Redesigning a nanobody against a DUF4864 protein

The target was a DUF4864 domain-containing protein from Rhodobacterales: MRFLKILAIVAVMNPLVAQAQVGDQARAYGALERTVLGQMEAFRDGDLTAAFEFASDDIQRYFGSPEVFGMMVARGFSMVVDPEDVTFLDNRPEGRSVWQKVLVKSKSGESFVLDYELVPDSEGWKINAVLPVPASGLSA

The starting binder was a 116-residue nanobody: QVQLQESGGGLVQPGGSLRLSCAASGDISRILFYGWYRQSPGKQRELVATINNFGGTFHVYSVKGRFTISRENAKNAWYLQMNSLKPEDTGVYYCHALSRGRPGSWGQGTQVTVSS

Backbone model:
């Protein structure tokens, strides 16, 4: 019996739209990038509940509510609320975390390099930290 | 591990001011949020204010406009300037550091008493 001749798998390419569009994650963002962008989109939309759900359990416990979290972000991380441009740079693993560098350009034209810590959980990736990256010669 | 030490508490009349200080030592490179909490008599410990590594601050509604959190990066210290103190501000004030991948670190607490 030949494993490569399962026509249902070839015909699954008839949902070629679904399979191809899902498989087109290579031209779109991966799971880490979608998590970062999803939270930024929630902030842009004023959906603090959704933005809070992207935060890790530790961050959620620290702030206690979407409203407190959202006010802290608006005052302390304003560059992630409604950026003009977002560019994903290198990432690196650290234990179970992945650190994702993100270049953010604000609507005022100021640029920031941010280091996002993403941690896995049962719902996918969560944002556990956002740290400034000192300006070096490295930001392409 | 992060070690925290508070100072600056005391007894003050209503309308008075105090400045609390928190000095941090040890593994300070992992700190994400530098905070002040308080525990009033018969209540649970609650967040008062927090500051992040970008200098962004948050103050809870009950202290907004009266308390100001600040941080001195060079001294690994942060402060709570408390103005226009009220009897309801009485309690034990704890500094707190939320660190990546670790349980948060607490100071021993400093008593603030505002007596009318």

The target site combined a helical patch, including Tyr62, Met72 and Arg75, with strands carrying Trp99, Glu117 and Leu131. Residues are numbered sequentially along each chain, without an antibody scheme. All structures and effects on binding were inferred from computer predictions, not measured. Each trial modified the best design so far, called the parent sequence. Substituted residues always belong to the nanobody, and their contact partners to the target.

The first trial put alanine in place of Phe58 in CDR2 and glycines in place of Arg102 and Pro103 in CDR3. Phe58 had packed against the target's Val68, Met71 and Met72, while the other two had no steady contact. Together the substitutions appeared to improve predicted binding, and the variant became the parent sequence. Ala58 kept both methionines, and the nanobody's Tyr37 gained a hydrogen bond to the target's Tyr62 backbone, though its Arg100 lost a salt bridge to Glu117. A smaller side chain or a looser CDR3 may have let the nanobody settle differently.

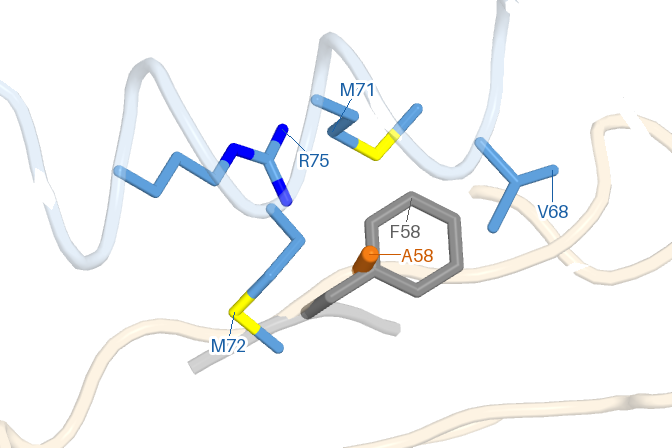
Alanine in place of Phe58 near Val68, Met71 and Met72, with the old side chain gray, the new one orange and target residues blue. Dashes in these pictures mark polar contacts in a single prediction; the text follows the consensus of the predictions, so the two can differ.

Next came aspartate in place of Asn52 and isoleucine in place of Thr57, both in CDR2. Asn52 had touched Met72 and Phe77 and hydrogen-bonded to the Gly76 backbone, while Thr57's backbone bonded to Arg75. It seemed from the prediction that this variant bound far less strongly than the parent sequence. No reliable pose emerged. Burying a charge beside hydrophobic residues is costly, but either substitution could have been responsible.

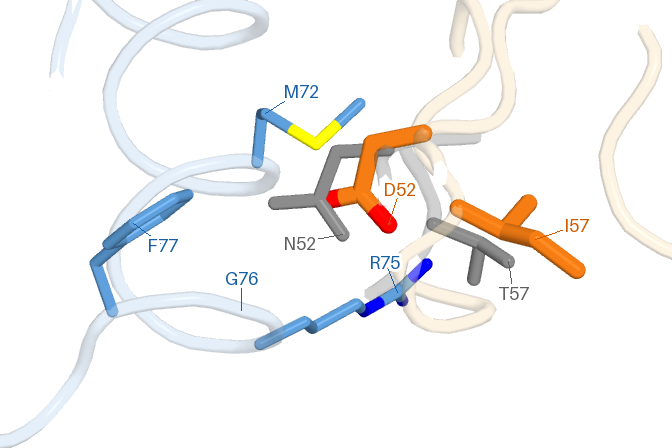
Aspartate in place of Asn52 and isoleucine in place of Thr57, near the target's Met72, Arg75 and Phe77.

Isoleucine in place of Phe33 was paired with arginine in place of Gly101. Phe33, in CDR1, had nestled among Ile59, Tyr62, Phe63, Met72 and Phe77, while Gly101, in CDR3, grazed Glu117 and Asn128. The computed result was much weaker binding, with no dependable pose. Isoleucine may have underfilled that hydrophobic pocket, or arginine may have crowded the loop.

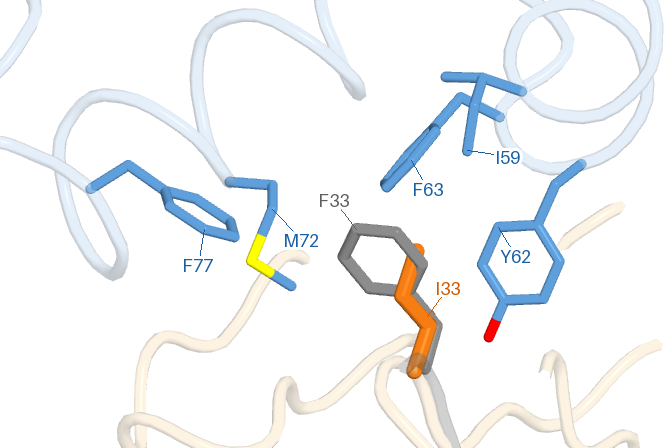
Isoleucine in place of Phe33, laid onto the earlier pose among the target's Ile59, Tyr62, Phe63 and Met72.

Valine in place of Thr57 was tried alone, at the position whose backbone bonded to Arg75. It appeared to impair predicted binding. The bond survived, so the contacts did not explain the loss. Since valine is roughly threonine with a methyl for its hydroxyl, polarity may have mattered here.

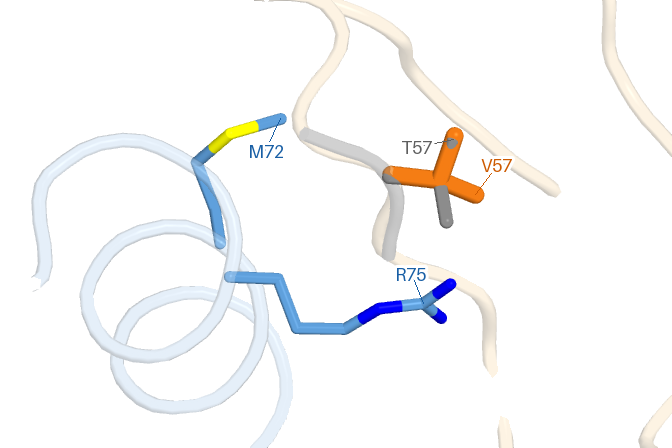
Valine in place of Thr57, near the target's Met72 and Arg75.

Isoleucine then went in place of Tyr34, a CDR1 residue that only brushed Tyr62. The variant was predicted to bind about as strongly as the parent sequence, which was retained. Ile34 formed a backbone hydrogen bond to Tyr62, and the nanobody's Arg100 reached Leu131, but the added contacts brought no evident gain.

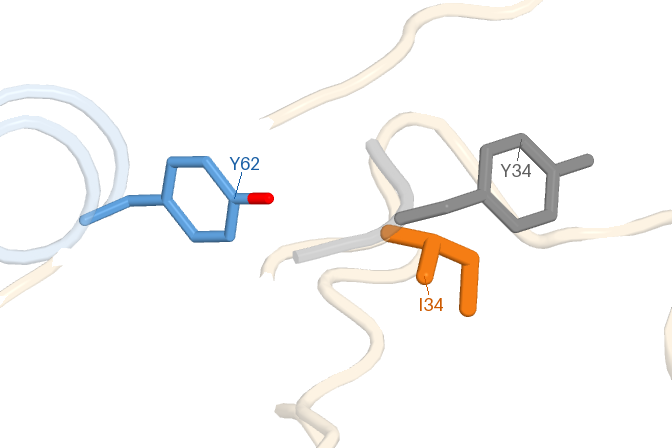
Isoleucine in place of Tyr34, beside the target's Tyr62.

The next trial combined isoleucine in place of Phe54, in CDR2, with tyrosine in place of Arg100, in CDR3. Phe54 had rested on Phe77 and Pro132. Arg100 had touched Trp99 and formed a salt bridge with Glu94, but lay near the like-charged Arg92. Computed binding was tighter, and both substitutions entered the parent sequence. Ile54 kept the same partners and Tyr100 packed against Trp99 and Leu131, although the nanobody's Phe33 and Asn52 lost Phe77, and Asn52 its bond to Gly76. A neutral ring plausibly suited the hydrophobic strand surface while avoiding repulsion, though the pair shared the credit.

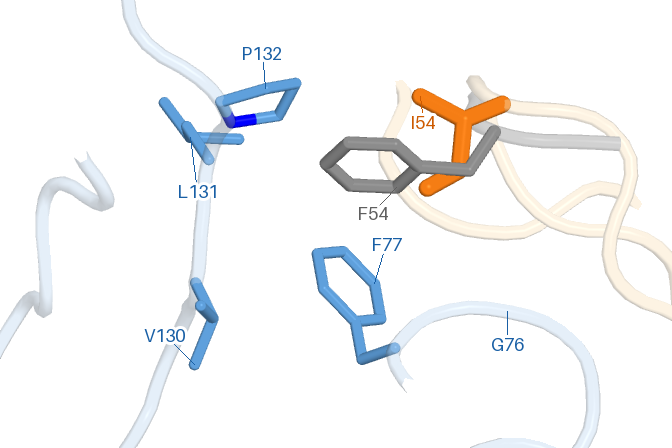
Isoleucine in place of Phe54, near the target's Phe77, Leu131 and Pro132.

Valine in place of Tyr34, leucine in place of Ile51 and tryptophan in place of Tyr100 were tested together. Tyr34 and Ile51 had only skimmed Tyr62 and Met72, respectively, while Tyr100 lay on Trp99 and Leu131. The combination appeared to impair predicted binding severely, leaving no trustworthy pose. Tryptophan may have been too bulky, or the other substitutions may have disturbed the nanobody's own packing.

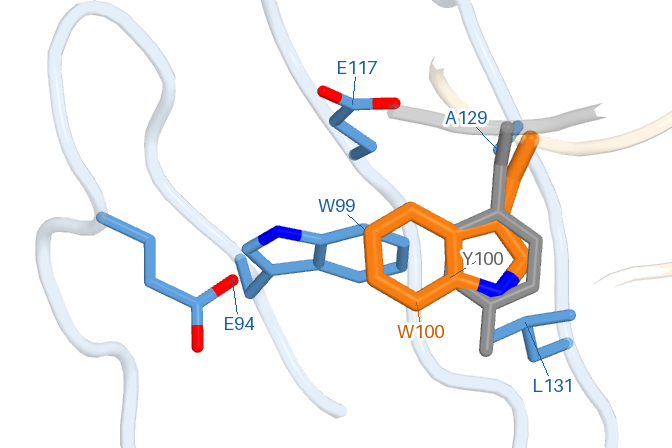
Tryptophan in place of Tyr100, near the target's Trp99, Glu117 and Leu131.

Another trial put asparagine in place of Gly35 and tyrosine in place of Gly101. The backbone of Gly35, in CDR1, had hydrogen-bonded to Tyr62, and Gly101 had just reached Edge contact with Glu117. It seemed that this variant bound far more weakly in the prediction, and its placement was uncertain. Either position might have lacked room for a side chain.

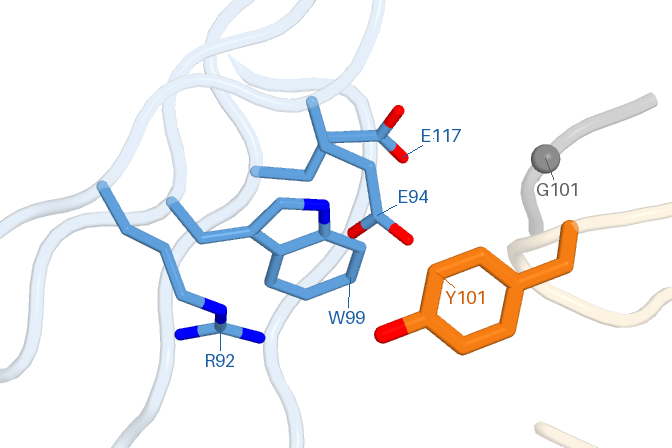
Tyrosine in place of Gly101, near the target's Arg92, Trp99 and Glu117.

Arginine in place of Tyr100 restored the original residue where the ring had touched Trp99 and Leu131. Computed binding was much weaker. Arg100 kept only Leu131, and the nanobody's Thr57 lost its backbone bond to Arg75. This isolated tyrosine's value, probably its packing against Trp99, at least with Ile54 present. Whether Ile54 itself helped remained open.

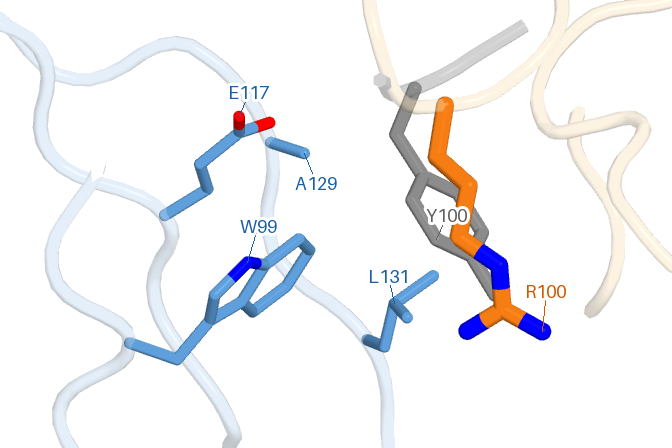
Arginine in place of Tyr100, near the target's Trp99, Ala129 and Leu131.

Alanine went in place of Gly56, a CDR2 residue in glancing contact with Met72, Arg75 and Gly76. This appeared to improve predicted binding and was carried into the parent sequence. Ala56 packed against Arg75, while the nanobody's Leu32 lost Leu131. The added methyl probably filled a small gap beside the arginine and may have steadied the loop.

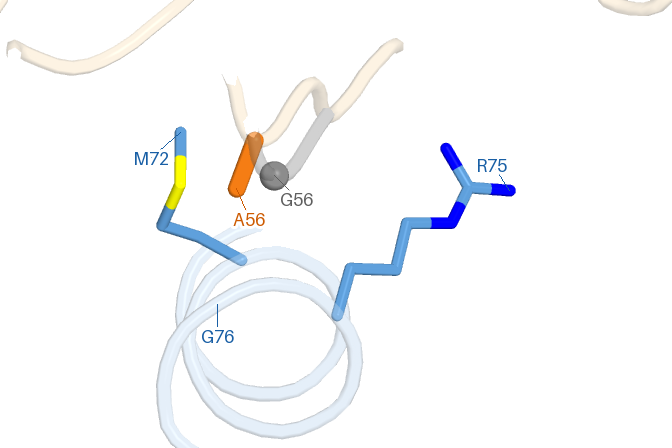
Alanine in place of Gly56, near the target's Met72, Arg75 and Gly76.

Serine in place of Asn52 came with phenylalanines in place of Ile54 and Ala58. Asn52 had contacted Met72, Ile54 had lain against Gly76, Phe77 and Pro132, and Ala58 against Met71 and Met72. The variant was predicted to bind far less strongly than the parent sequence. The rings reached Leu131 and Val68, but the nanobody's Phe33, Leu47 and Ala56 lost their respective contacts with Ile59, Phe63 and Arg75. Its Lys64 also approached the like-charged Arg75. The extra bulk may have shifted the nanobody on the helices.

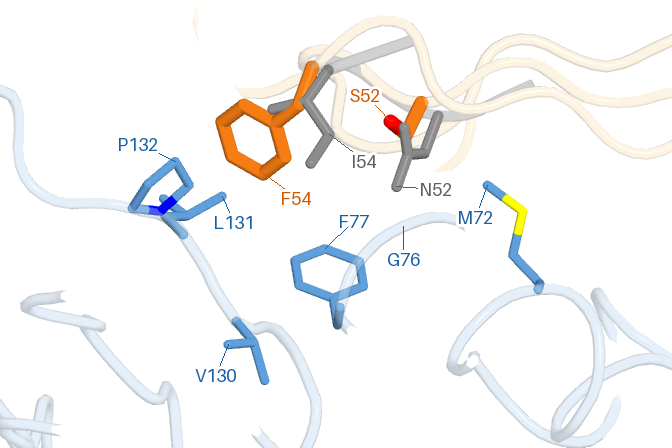
Phenylalanine in place of Ile54 and serine in place of Asn52, near the target's Met72, Phe77 and Pro132.

Then came tryptophan in place of Leu32, leucine in place of Asn52 and arginine in place of Gly101. Leu32, in CDR1, had touched Ala129, Asn52 had touched Met72, and Gly101 had lain at the edge of Glu117 and Asn128. The calculation gave much weaker binding and no credible pose. Crowding was plausible, but could not be pinned on one substitution.

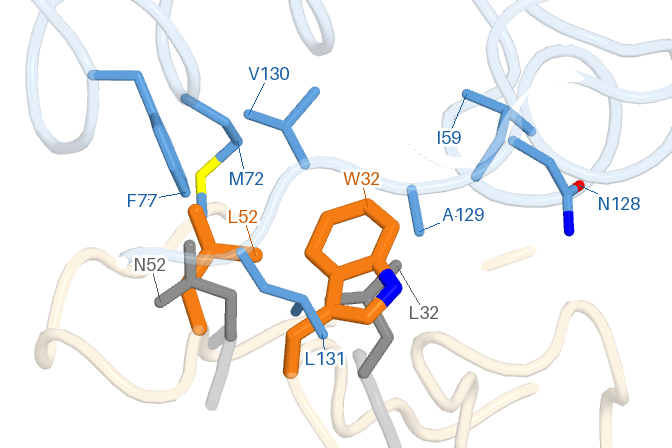
Tryptophan in place of Leu32 and leucine in place of Asn52, near the target's Met72, Ala129 and Leu131.

Glutamate in place of Gly101 changed only that light contact with Glu117 and Asn128. It appeared to impair predicted binding greatly, and no pose was reliable. Repulsion from Glu117 was possible, but variants carrying arginine or tyrosine here had also fared badly, albeit alongside other substitutions. A need for glycine's small size or flexible backbone would fit them all.

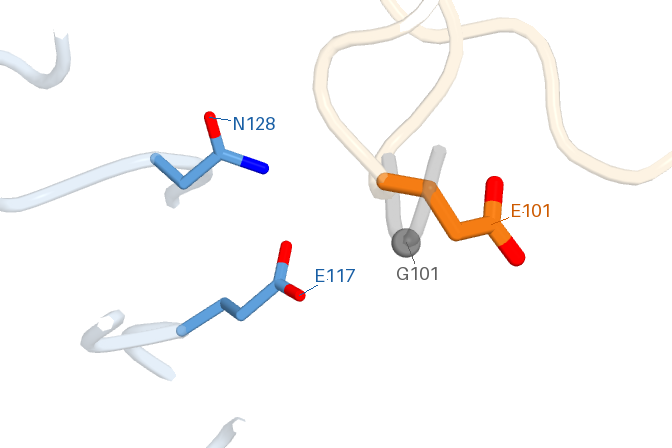
Glutamate in place of Gly101, laid onto the earlier pose beside the target's Glu117 and Asn128.

Valine in place of Leu98 shortened a CDR3 side chain that had packed against Asp58 and Tyr62. The modelled variant seemed to bind far less strongly than the parent sequence. Val98 kept Tyr62 but lost Asp58, suggesting that leucine's reach was needed to fill the space against this helix.

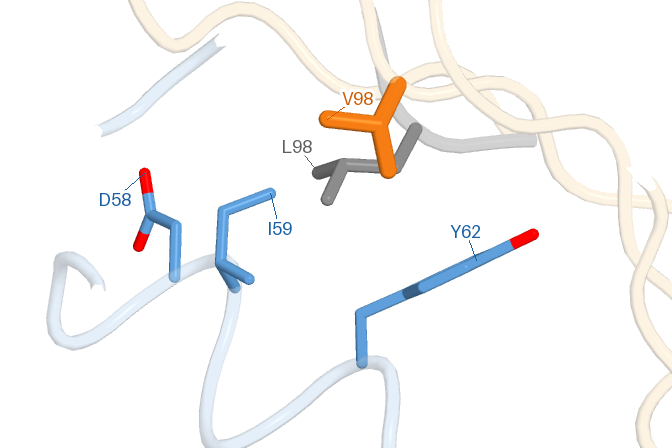
Valine in place of Leu98, near the target's Asp58, Ile59 and Tyr62.

Arginine was tried in place of His59, a CDR2 residue resting on Met71. Computed binding was weaker. Arg59 only grazed Val68 and Met71, so a compact ring probably covered the methionine better than a long, charged chain.

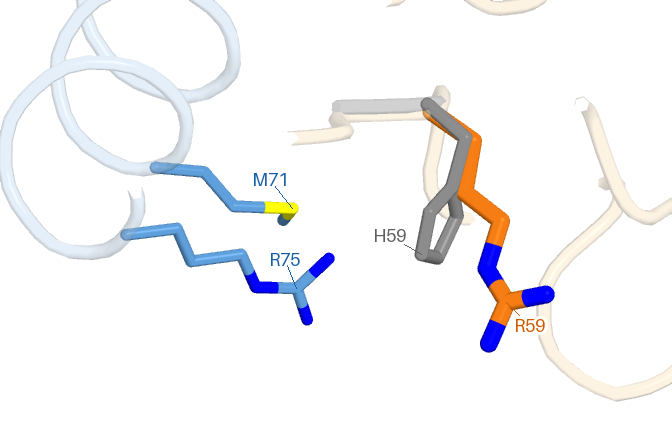
Arginine in place of His59, near the target's Met71 and Arg75.

Serine in place of Asn52, which packed against Met72, was then tested alone. It appeared to have no real effect on predicted binding, and the parent sequence stayed. Ser52 kept the contact, so either small polar residue seemed adequate. That pointed toward the phenylalanines, singly or in combination, as the likelier trouble in the earlier serine variant.

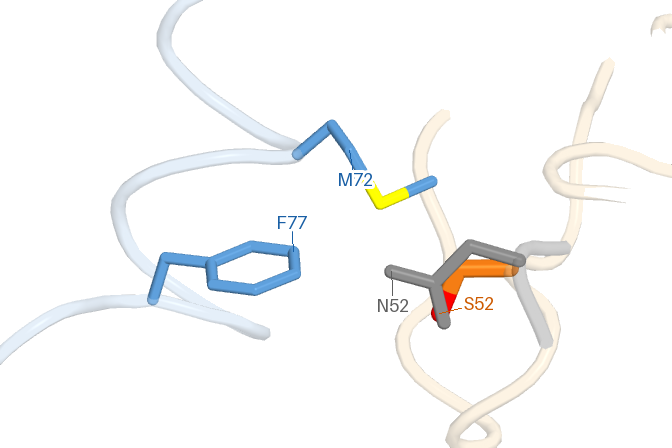
Serine in place of Asn52, near the target's Met72 and Phe77.

Glycine in place of Ala56, arginine in place of Thr57 and leucine in place of Tyr100 were combined. Ala56 had packed against Arg75, Thr57 now bonded to it through both backbone and side chain, and Tyr100 covered Trp99, Ala129 and Leu131. The variant was predicted to bind far less strongly, with no convincing pose. It removed a useful methyl and an aromatic ring and put positive charge near Arg75, any of which could have contributed.

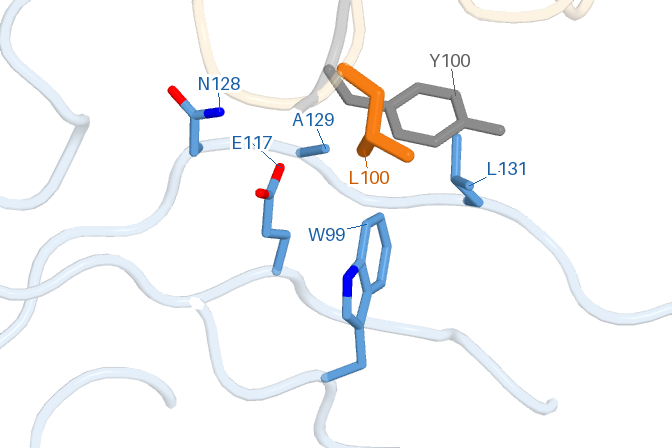
Leucine in place of Tyr100, laid onto the earlier pose near the target's Trp99, Ala129 and Leu131.

The best design overall carried Ile54, Ala56, Ala58, Tyr100, Gly102 and Gly103. It had a confidently modelled interface and was predicted to bind far better than the start: QVQLQESGGGLVQPGGSLRLSCAASGDISRILFYGWYRQSPGKQRELVATINNIGATAHVYSVKGRFTISRENAKNAWYLQMNSLKPEDTGVYYCHALSYGGGGSWGQGTQVTVSS

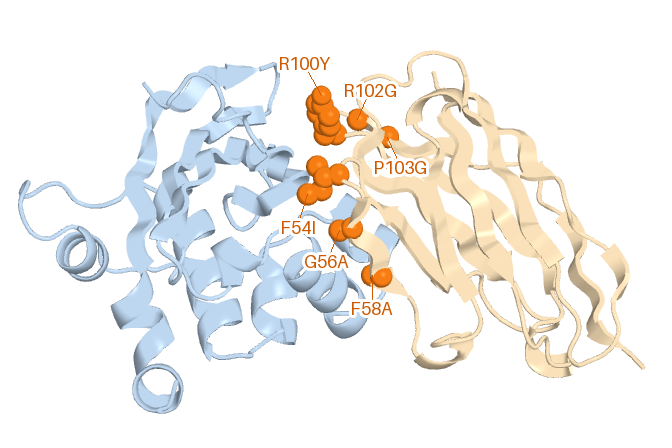
The final complex, with the target pale blue, the nanobody pale orange and side chains that differ from the start as orange spheres.

For this target, the predictions favor a binder that encloses the target's Tyr62. The nanobody did so with hydrophobic packing from Phe33, Leu47 and Leu98, contact from His96, and hydrogen bonds from Gly35, Tyr37 and Thr50. Along the target's Met71, Met72 and Arg75, they favor compact binder residues: asparagine or serine at 52, alanine at 56, threonine at 57, histidine at 59 and, less certainly, alanine at 58. Binder position 54 offered a hydrophobic side chain to the target's Phe77 and Pro132, while position 100 did best with tyrosine over Trp99 and Leu131.

The predictions argue against replacing the binder's Gly101, shortening Leu98, removing Thr57's hydroxyl, or putting arginine at 59 or 100. Restoring both phenylalanines at 54 and 58 also looked unfavorable, though that evidence came from a combined change.